A phenylalanine near the target's C-terminus, one of an adjacent pair on a helix, offered a broad aromatic surface at this site. The target was a cyanobacterial glycosyltransferase subfamily 4-like N-terminal domain-containing protein, and the binder was a helical miniprotein of 66 residues. All structures and binding effects described here were computed, and none was measured in a laboratory.

Target sequence: MLAKRRGHVALISVHADPATLATNGIASVQSAYVKKLGEGLAKVGWQVDMFTRYTDPEQLAEVDHLDGCRTIRLMAGEAAPLSADETYQALPDFVKAFIQYQSKSGILYPLIHTNSWLSGWVGLELKQRQLIKLIHTHHALGSDRYHDATTVPMLASAQINTEKACQEAADQVIALHPEGESSYHGAIASDGAATVDELDVIYRSLLHQLHCEFFAVQSVS

Starting binder: GFTLEEIIRMVKKYAKEYGLSPSVERAVLKMAARVLKNVGTVDDDPLQFIIKQVVHLDDLFTGKAQ

Co-folded model of the target and the binder:
């Protein structure tokens, strides 16, 4: 029924580095969440590559967490801490570096799982170009709580547009802390983090759907 | 982008060169038709990448890559 093996999944967390435990802030909550999720998925048999950007030129390109779970850092913008606006401007470079990493490594990711809207932007670009299923997690009370603070108006528009595009185009949307129905029309809502077991089922189902989509006998149109 | 006829011709060429099974060739054509219609120019790299993606997806269900 399902795939004989799980394969690779890319967890994308552009601004919140799973291998660097920040002491404070919204980014540190997402970093810890993504790391814990990636380790759990690896324990059930996924090959998990967690992608983030360099924030320091001395950082290692890869950090092994446990067997089948690692963080991979990509050059996107200056290797320094960036504002949300600067990170947004670096997202096209992140997409380019991700594709170059795939070419160099030979690793293919039929599943792309993005965390927060900046990563969702990357996932949407990848879905337009590659044979993938896209899972998007909205961090409602964390990194995606952009509307509660003073913002650059252009960045707020980018966030709103990207979140709408994820709702429409992602193959699965997960909301960690949903607020109101209007934020997640048509999305599957979760009252807490999806468990590793729940995501394992979702991932395997999406792989099956992707395979059926391309290998099923074509009906008369 | 590419016309459907151009995509079919390119896929047939690569299927012969790579020895693709009929089922894999059909999947490659379907993926190429979806992706390459929006590309301004084509070099061989995009189609070769599509072939790799389709073969890899199939291997997850047949077990050949282990």
């Amino acid at each position: 029924m399902l795939a004989k093996r799980r394969g690779h999944v890319a967890l994308i967390s552009v601004h919140a580095d799973p291998a660097t435990l920040a002491t404070n802030g919204i980014a540190s909550v997402q970093s810890a969440y993504v790391k814990k999720l990636g380790e759990g998925l690896a324990k059930v048999g996924w090959q998990v590559d967690m992608f983030t950007r360099y924030t320091d030129p001395e950082q290692l390109a890869e950090v092994d967490h446990l067997d089948g779970c690692r963080t991979i850092r990509l050059m996107a913008g200056e290797a320094a801490p960036l504002s949300a606006d600067e990170t947004y401007q670096a997202l096209p470079d992140f997409v380019k570096a991700f594709i170059q990493y795939q070419s160099k490594s030979g690793i293919l990711y039929p599943l792309i799982h993005t965390n927060s809207w900046l990563s969702g932007w990357v996932g949407l670009e990848l879905k337009q170009r590659q044979l993938i299923k896209l899972i998007h997690t909205h961090h409602a009370l964390g990194s995606d709580r952009y509307h509660d603070a003073t913002t650059v108006p252009m960045l707020a528009s980018a966030q709103i547009n990207t979140e709408k595009a994820c709702q429409e185009a992602a193959d699965q949307v997960i909301a960690l802390h949903p607020e109101g129905e209007s934020s997640y029309h048509g999305a599957i809502a979760s009252d807490g983090a999806a468990t590793v077991d729940e995501l394992d089922v979702i991932y395997r189902s999406l792989l099956h759907q992707l395979h059926c989509e391309f290998f099923a006998v074509q009906s008369v149109s | 982008g590419f016309t459907l006829e151009e995509i079919i011709r390119m896929v047939k060429k690569y299927a012969k060169e790579y020895g693709l099974s009929p089922s894999v060739e059909r999947a490659v054509l379907k993926m190429a038709a979806r992706v390459l219609k929006n590309v301004g120019t084509v070099d061989d790299d995009p189609l070769q990448f599509i072939i790799k993606q389709v073969v890899h997806l199939d291997d997850l269900f047949t077990g050949k890559a282990q």

The binder's second helix lay across that pair, target F214 and F215. Its third helix ran past target L108, Q130 and L131 toward L207 and H211. Each trial was compared with the baseline, the best design up to that point.

Trial 1 introduced A27V/D58I, for which the computed result was much weaker binding. Binder A27, in helix 2, had rested against target F214 and F215, while D58, in helix 3, had hydrogen-bonded to target H211. The variant could not be placed reliably, so crowding at 27 and loss of the bond at 58 both remained possible causes.

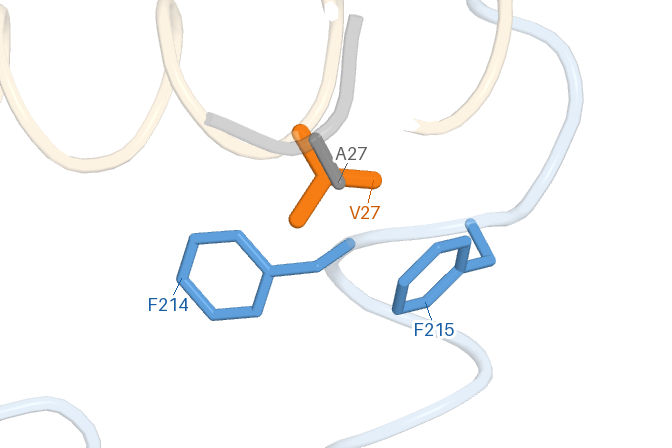
A27V is overlaid on the earlier pose beside target F214 and F215, with the old side chain gray, the new one orange and target residues blue. In every panel, a dashed line is a polar contact in that particular model; some don't hold up in repeat predictions, and the text doesn't count them.

Once A27W/F49S/D58L was introduced in trial 2, the predicted interaction weakened. The binder sat differently, with W27 against target Q130 and L131 instead of the phenylalanines. In helix 3, S49 gave up the phenyl ring's contacts with target Q102, L108 and Q130, and L58 met F214 and F215 but could not hydrogen-bond to H211. Any of these could have contributed.

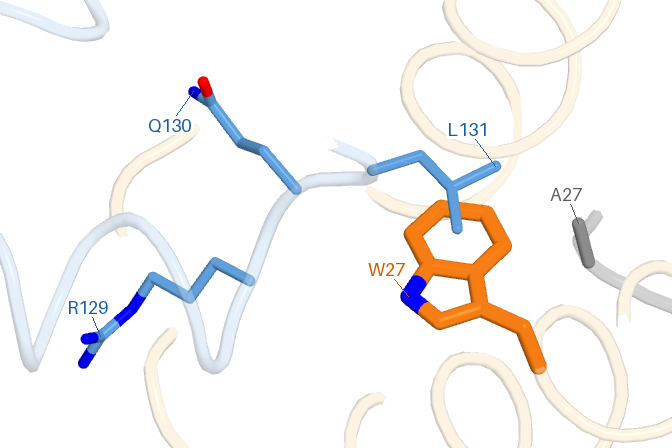
A27W is shown with target R129, Q130 and L131.

In trial 3, Q53I/D59K was expected to weaken binding severely. Binder Q53, in helix 3, had hydrogen-bonded to the backbone of target L131, which an isoleucine side chain cannot do. D59 had only grazed target R5, and lysine there would bring like charges together. With no dependable placement for the variant, both explanations stayed tentative.

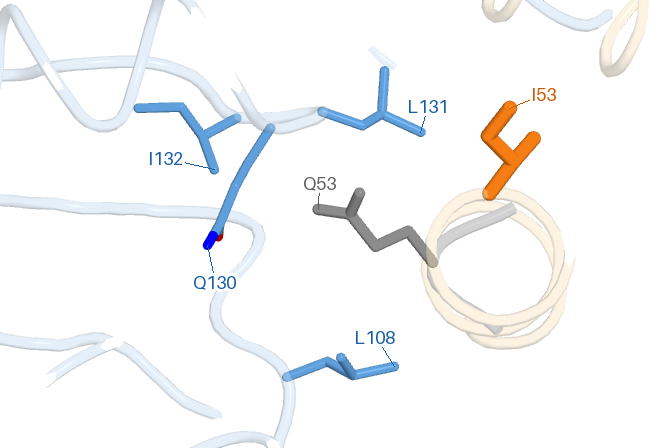
Q53I is overlaid on the earlier pose near target L108, Q130 and L131.

With M31Q/F61M, in trial 4, the binder was predicted to hold the target more tightly, and both mutations entered the baseline. Q31, in helix 2, stayed against target L131 and F214 but left Q130. M61, in helix 3, kept target A3, L207, H208 and H211 while releasing L2. Binder R34 also traded its salt bridge with target E213 for hydrogen bonds to the K127 and Q130 backbones. That exchange may have helped, but neither mutation could be credited alone.

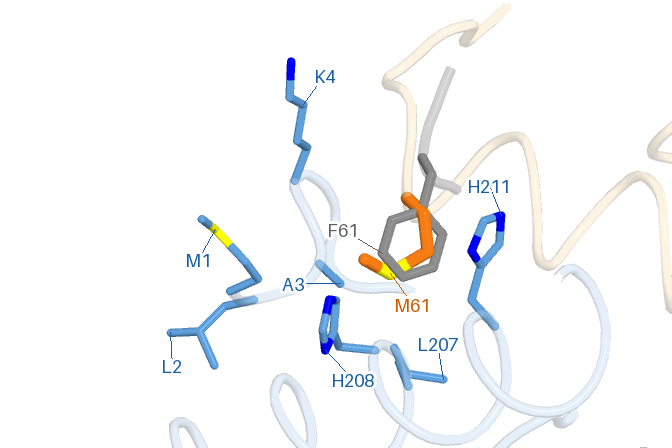
F61M is shown among target A3, L207, H208 and H211.

Engineered into the baseline in trial 5, H56N tightened predicted binding and was kept. The helix 3 histidine had touched target L108 and P110, whereas asparagine touched only L108. The contacts did not explain the gain, although a smaller polar side chain may have fitted this spot more easily.

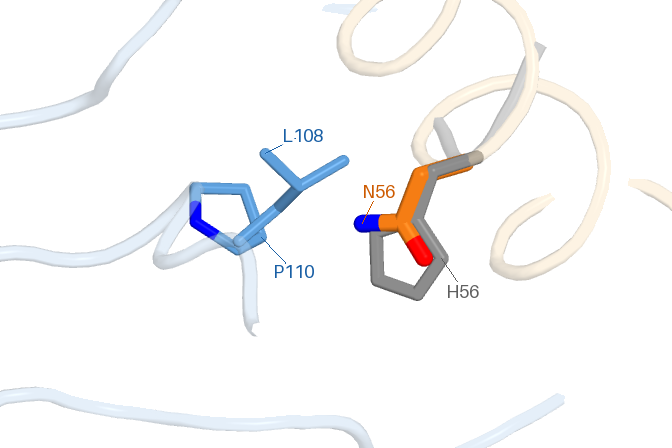
H56N is shown beside target L108 and P110.

For S23A/F49M/K52R, in trial 6, the computation gave tighter binding, and all three were carried forward. A23, in helix 2, brushed target F215 as serine had. In helix 3, M49 retained only target Q102, and R52 lightly reached S103 as well as L108. Binder L60 moved from target R5 to G7. Alanine generally favors helices and methionine adapts to uneven surfaces, but the source of the gain was unresolved.

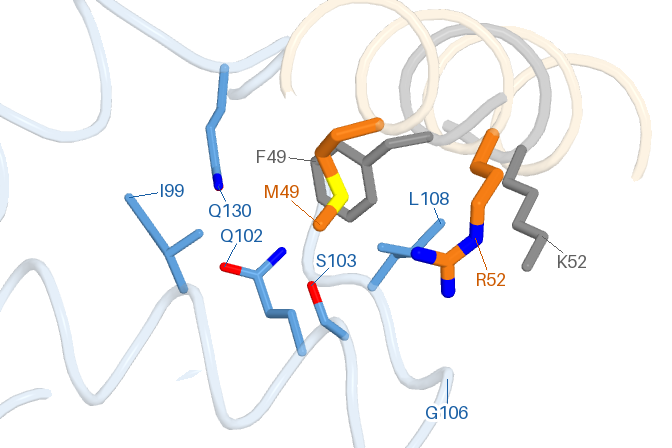
F49M and K52R are shown near target Q102, S103 and L108.

Once R52L was introduced in trial 7, the modelled interaction persisted essentially unaltered, so R52 stayed. Leucine skimmed target L108 and no longer reached S103. The positive charge at this peripheral position apparently contributed little.

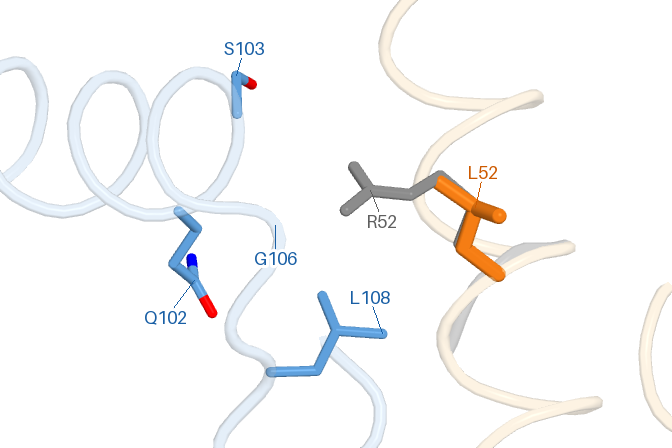
R52L is shown near target S103 and L108.

In trial 8, V39W was expected to weaken binding greatly. The helix 2 valine had leaned on target R129, but tryptophan lay against I99 and S103. Binder V35 also lost R129, and R34 and N38 lost their bonds to the target's Q130 and Q128 backbones. The large ring probably pulled this end of the helix out of position.

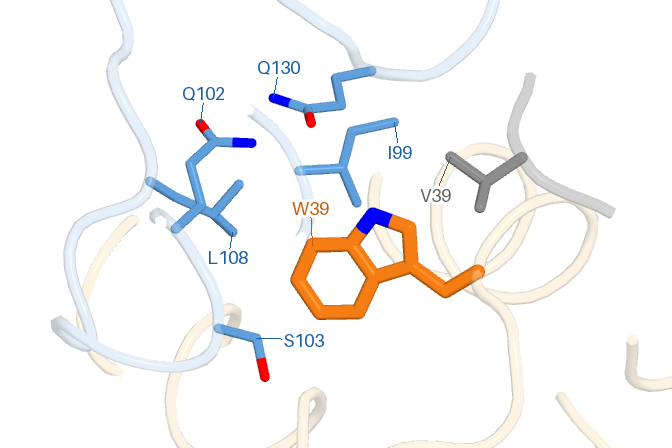
V39W is shown with target I99, Q102 and S103.

Carrying K64E, the binder in trial 9 was predicted to bind far more loosely. Either side chain at this loop position only grazed target R5, so an acid might have seemed attractive. Elsewhere, binder R34 lost its bonds to the target's K127 and Q130 backbones, and K30 left F214. The local contacts did not account for those distant changes.

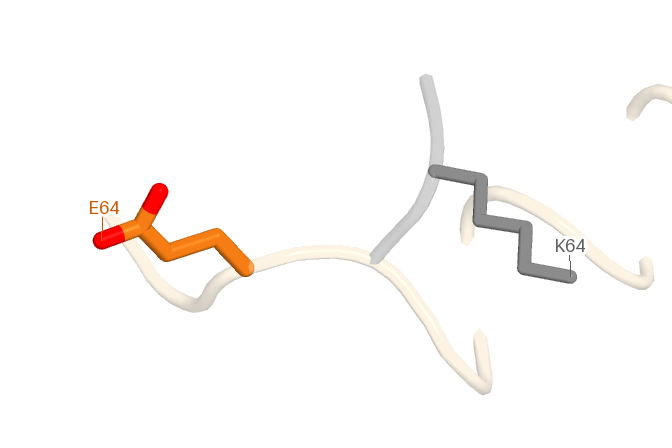
K64E is shown with no target residue close enough to be drawn.

Built into the baseline in trial 10, V39Y/R52V sharply loosened predicted binding. Y39 touched and hydrogen-bonded to target Q128 and R129, while V52 settled against L108, so added contacts were no guarantee of improvement. The earlier tryptophan and leucine results made the ring at 39 the likelier cause, though valine's poor helix propensity could also have mattered at 52.

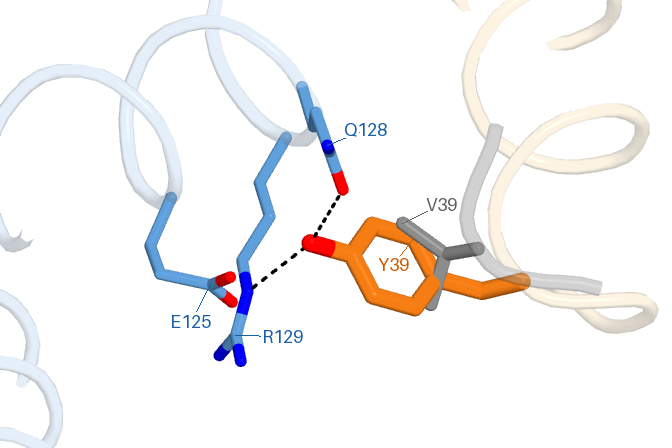
V39Y is shown beside target Q128 and R129.

The computed result for E5K/I50T/R52A, in trial 11, was roughly unchanged binding, and the baseline stood. Binder positions 5, in helix 1, and 50, in helix 3, had no consistent contact with the target before or after. A52 just reached target L108, again suggesting that arginine was dispensable there.

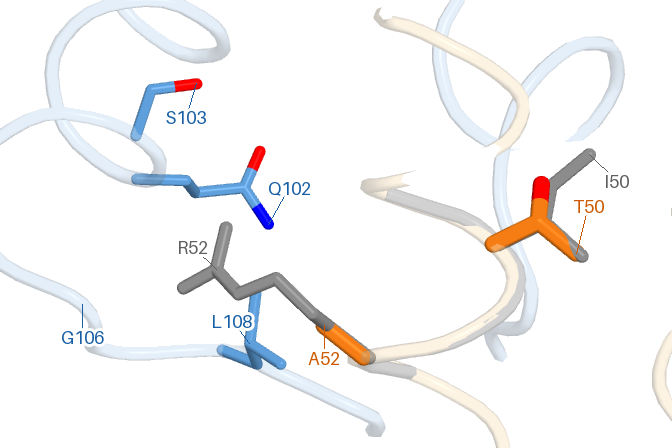
R52A and I50T are shown with target Q102, S103 and L108.

Once L57E was introduced in trial 12, the predicted interaction weakened drastically. The helix 3 leucine had nestled among target L131, L210 and H211. Glutamate hydrogen-bonded to H211 and touched F214 but left both leucines, and the binder slid, taking V24 and A27 off target F215. A hydrogen bond probably could not repay the cost of placing a charge in this oily hollow.

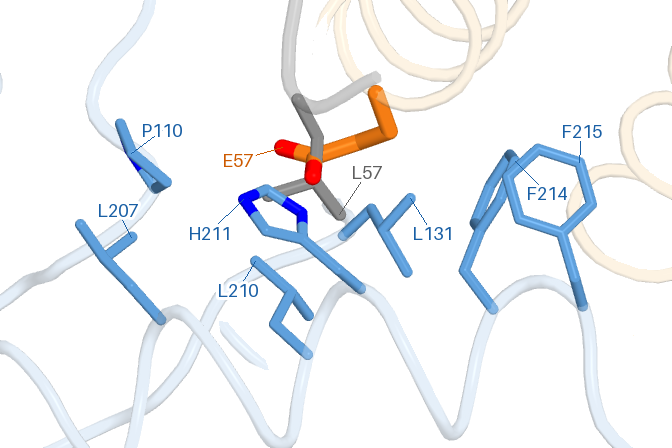
L57E is shown among target L131, L210, H211 and F214.

In trial 13, A23L/A27I/N38Y, all in helix 2, was expected to weaken binding substantially. L23 still brushed target F215, and I27 still met both phenylalanines. Y38 reached target R129 and bonded to Q128, though no longer to its backbone. Meanwhile, binder V24, K30 and Q31 lost contacts with target F215, E213 and L131, respectively. The combined bulk may have kept the helix from seating closely.

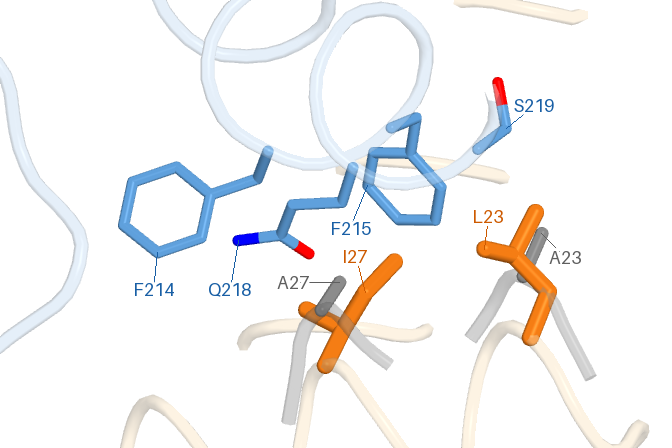
A27I and A23L are shown near target F214 and F215.

With L57V, in trial 14, the binder was predicted to hold far more loosely. Valine kept target L210 and H211 and gained F214, but lost L131. The binder moved, and its R34 bonds to the target backbone disappeared. Since glutamate had also lost L131, the position seemed to need leucine's reach and shape as well as its hydrophobicity.

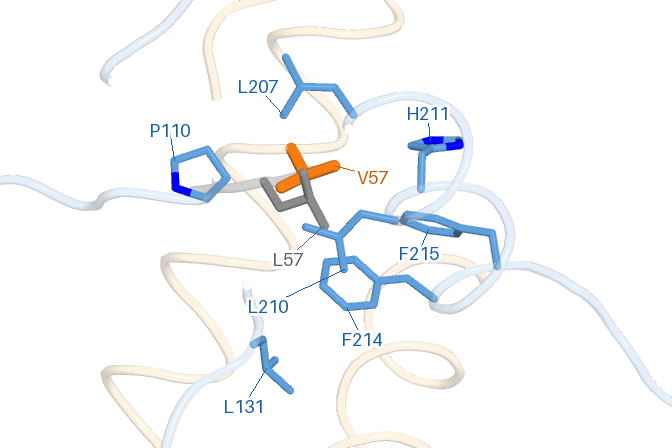
L57V is shown among target L131, L210, H211 and F214.

Engineered into the baseline in trial 15, V35Q/Q53L greatly loosened modelled binding. In helix 2, Q35 replaced valine's nonpolar contact with target R129 by a hydrogen bond to its backbone. L53 gained target P110 and F214 but forfeited glutamine's bonds to Q130 and the L131 backbone, and binder R34 lost its backbone bonds too. As in trial 3, the polar group at 53 looked valuable, though it was not tested alone.

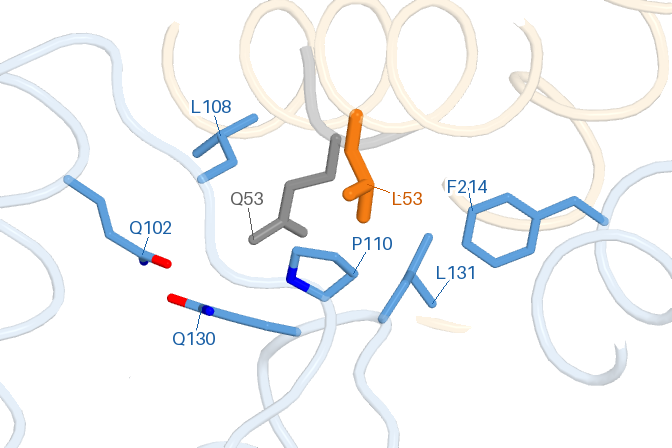
Q53L is shown with target L108, P110, Q130 and L131.

For A27Y/V54S, in trial 16, the computation gave much weaker binding. Binder V54, in helix 3, had contacted target L131 and F215, next to A27 on the phenylalanine pair. No trustworthy arrangement emerged for the variant. Tyrosine may have crowded the rings, and serine may have left their nonpolar surface poorly covered.

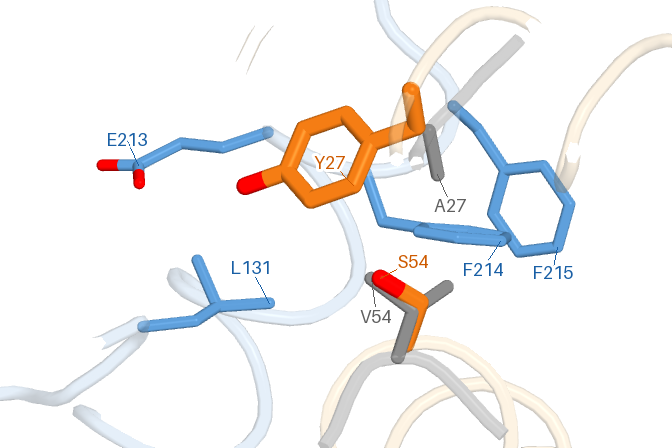
A27Y and V54S are overlaid on the earlier pose near target L131, F214 and F215.

Once M49R was introduced in trial 17, the predicted interaction weakened markedly. Arginine left target Q102 for L108 and Q130, while binder R34 lost its backbone bonds and K30 left target F214. Phenylalanine had also touched L108 and Q130, so the charge was a more plausible problem than those contacts.

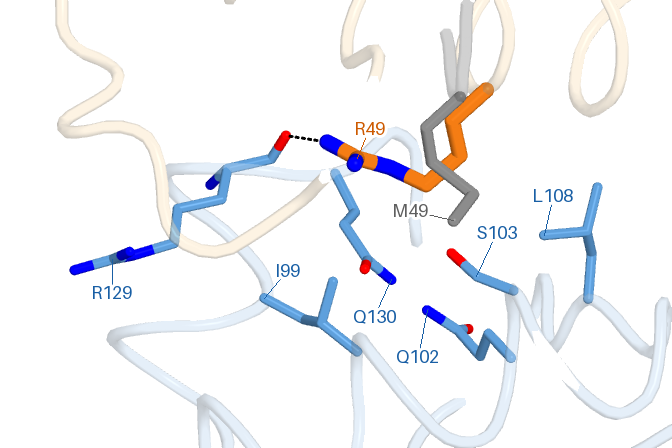
M49R is shown near target Q102, L108 and Q130.

The best design was therefore that of trial 6, carrying S23A/M31Q/F49M/K52R/H56N/F61M. It had a confidently modelled interface and was predicted to bind far better than the start.

Final binder: GFTLEEIIRMVKKYAKEYGLSPAVERAVLKQAARVLKNVGTVDDDPLQMIIRQVVNLDDLMTGKAQ

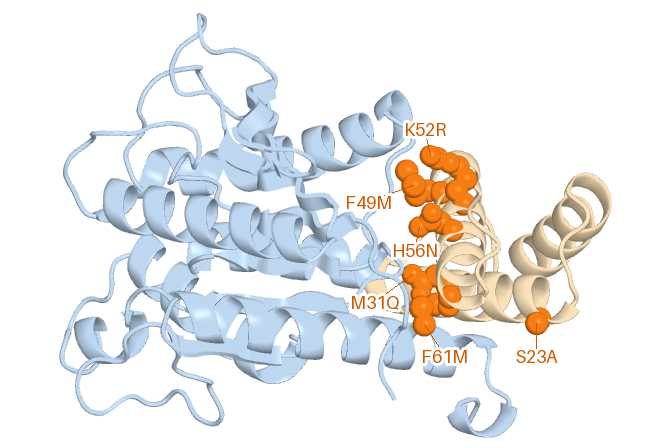
The final complex is shown with the target pale blue, the binder pale orange and the mutated side chains as orange spheres.

For this target, the predictions favored a closely fitted nonpolar core: binder L57 against target L131, L210 and H211, with V24, A27 and V54 covering F215. Around it they favored hydrogen-bonding side chains, with binder Q31, R34, N38 and Q53 reaching the target backbone from K127 to L131, and D58 meeting H211. Support for most of these came from contacts or combined mutations, whereas L57 was tested alone.

They also favored compact valine at binder position 39, asparagine over histidine at 56 and lysine over glutamate at 64. Methionines at 49 and 61 belonged to improved combinations, and 52 tolerated leucine or alanine. They argued against aromatic rings at 39, glutamate or valine at 57 and arginine at 49. Less certainly, they argued against enlarging A27 or replacing Q53 and D58 with hydrophobic residues.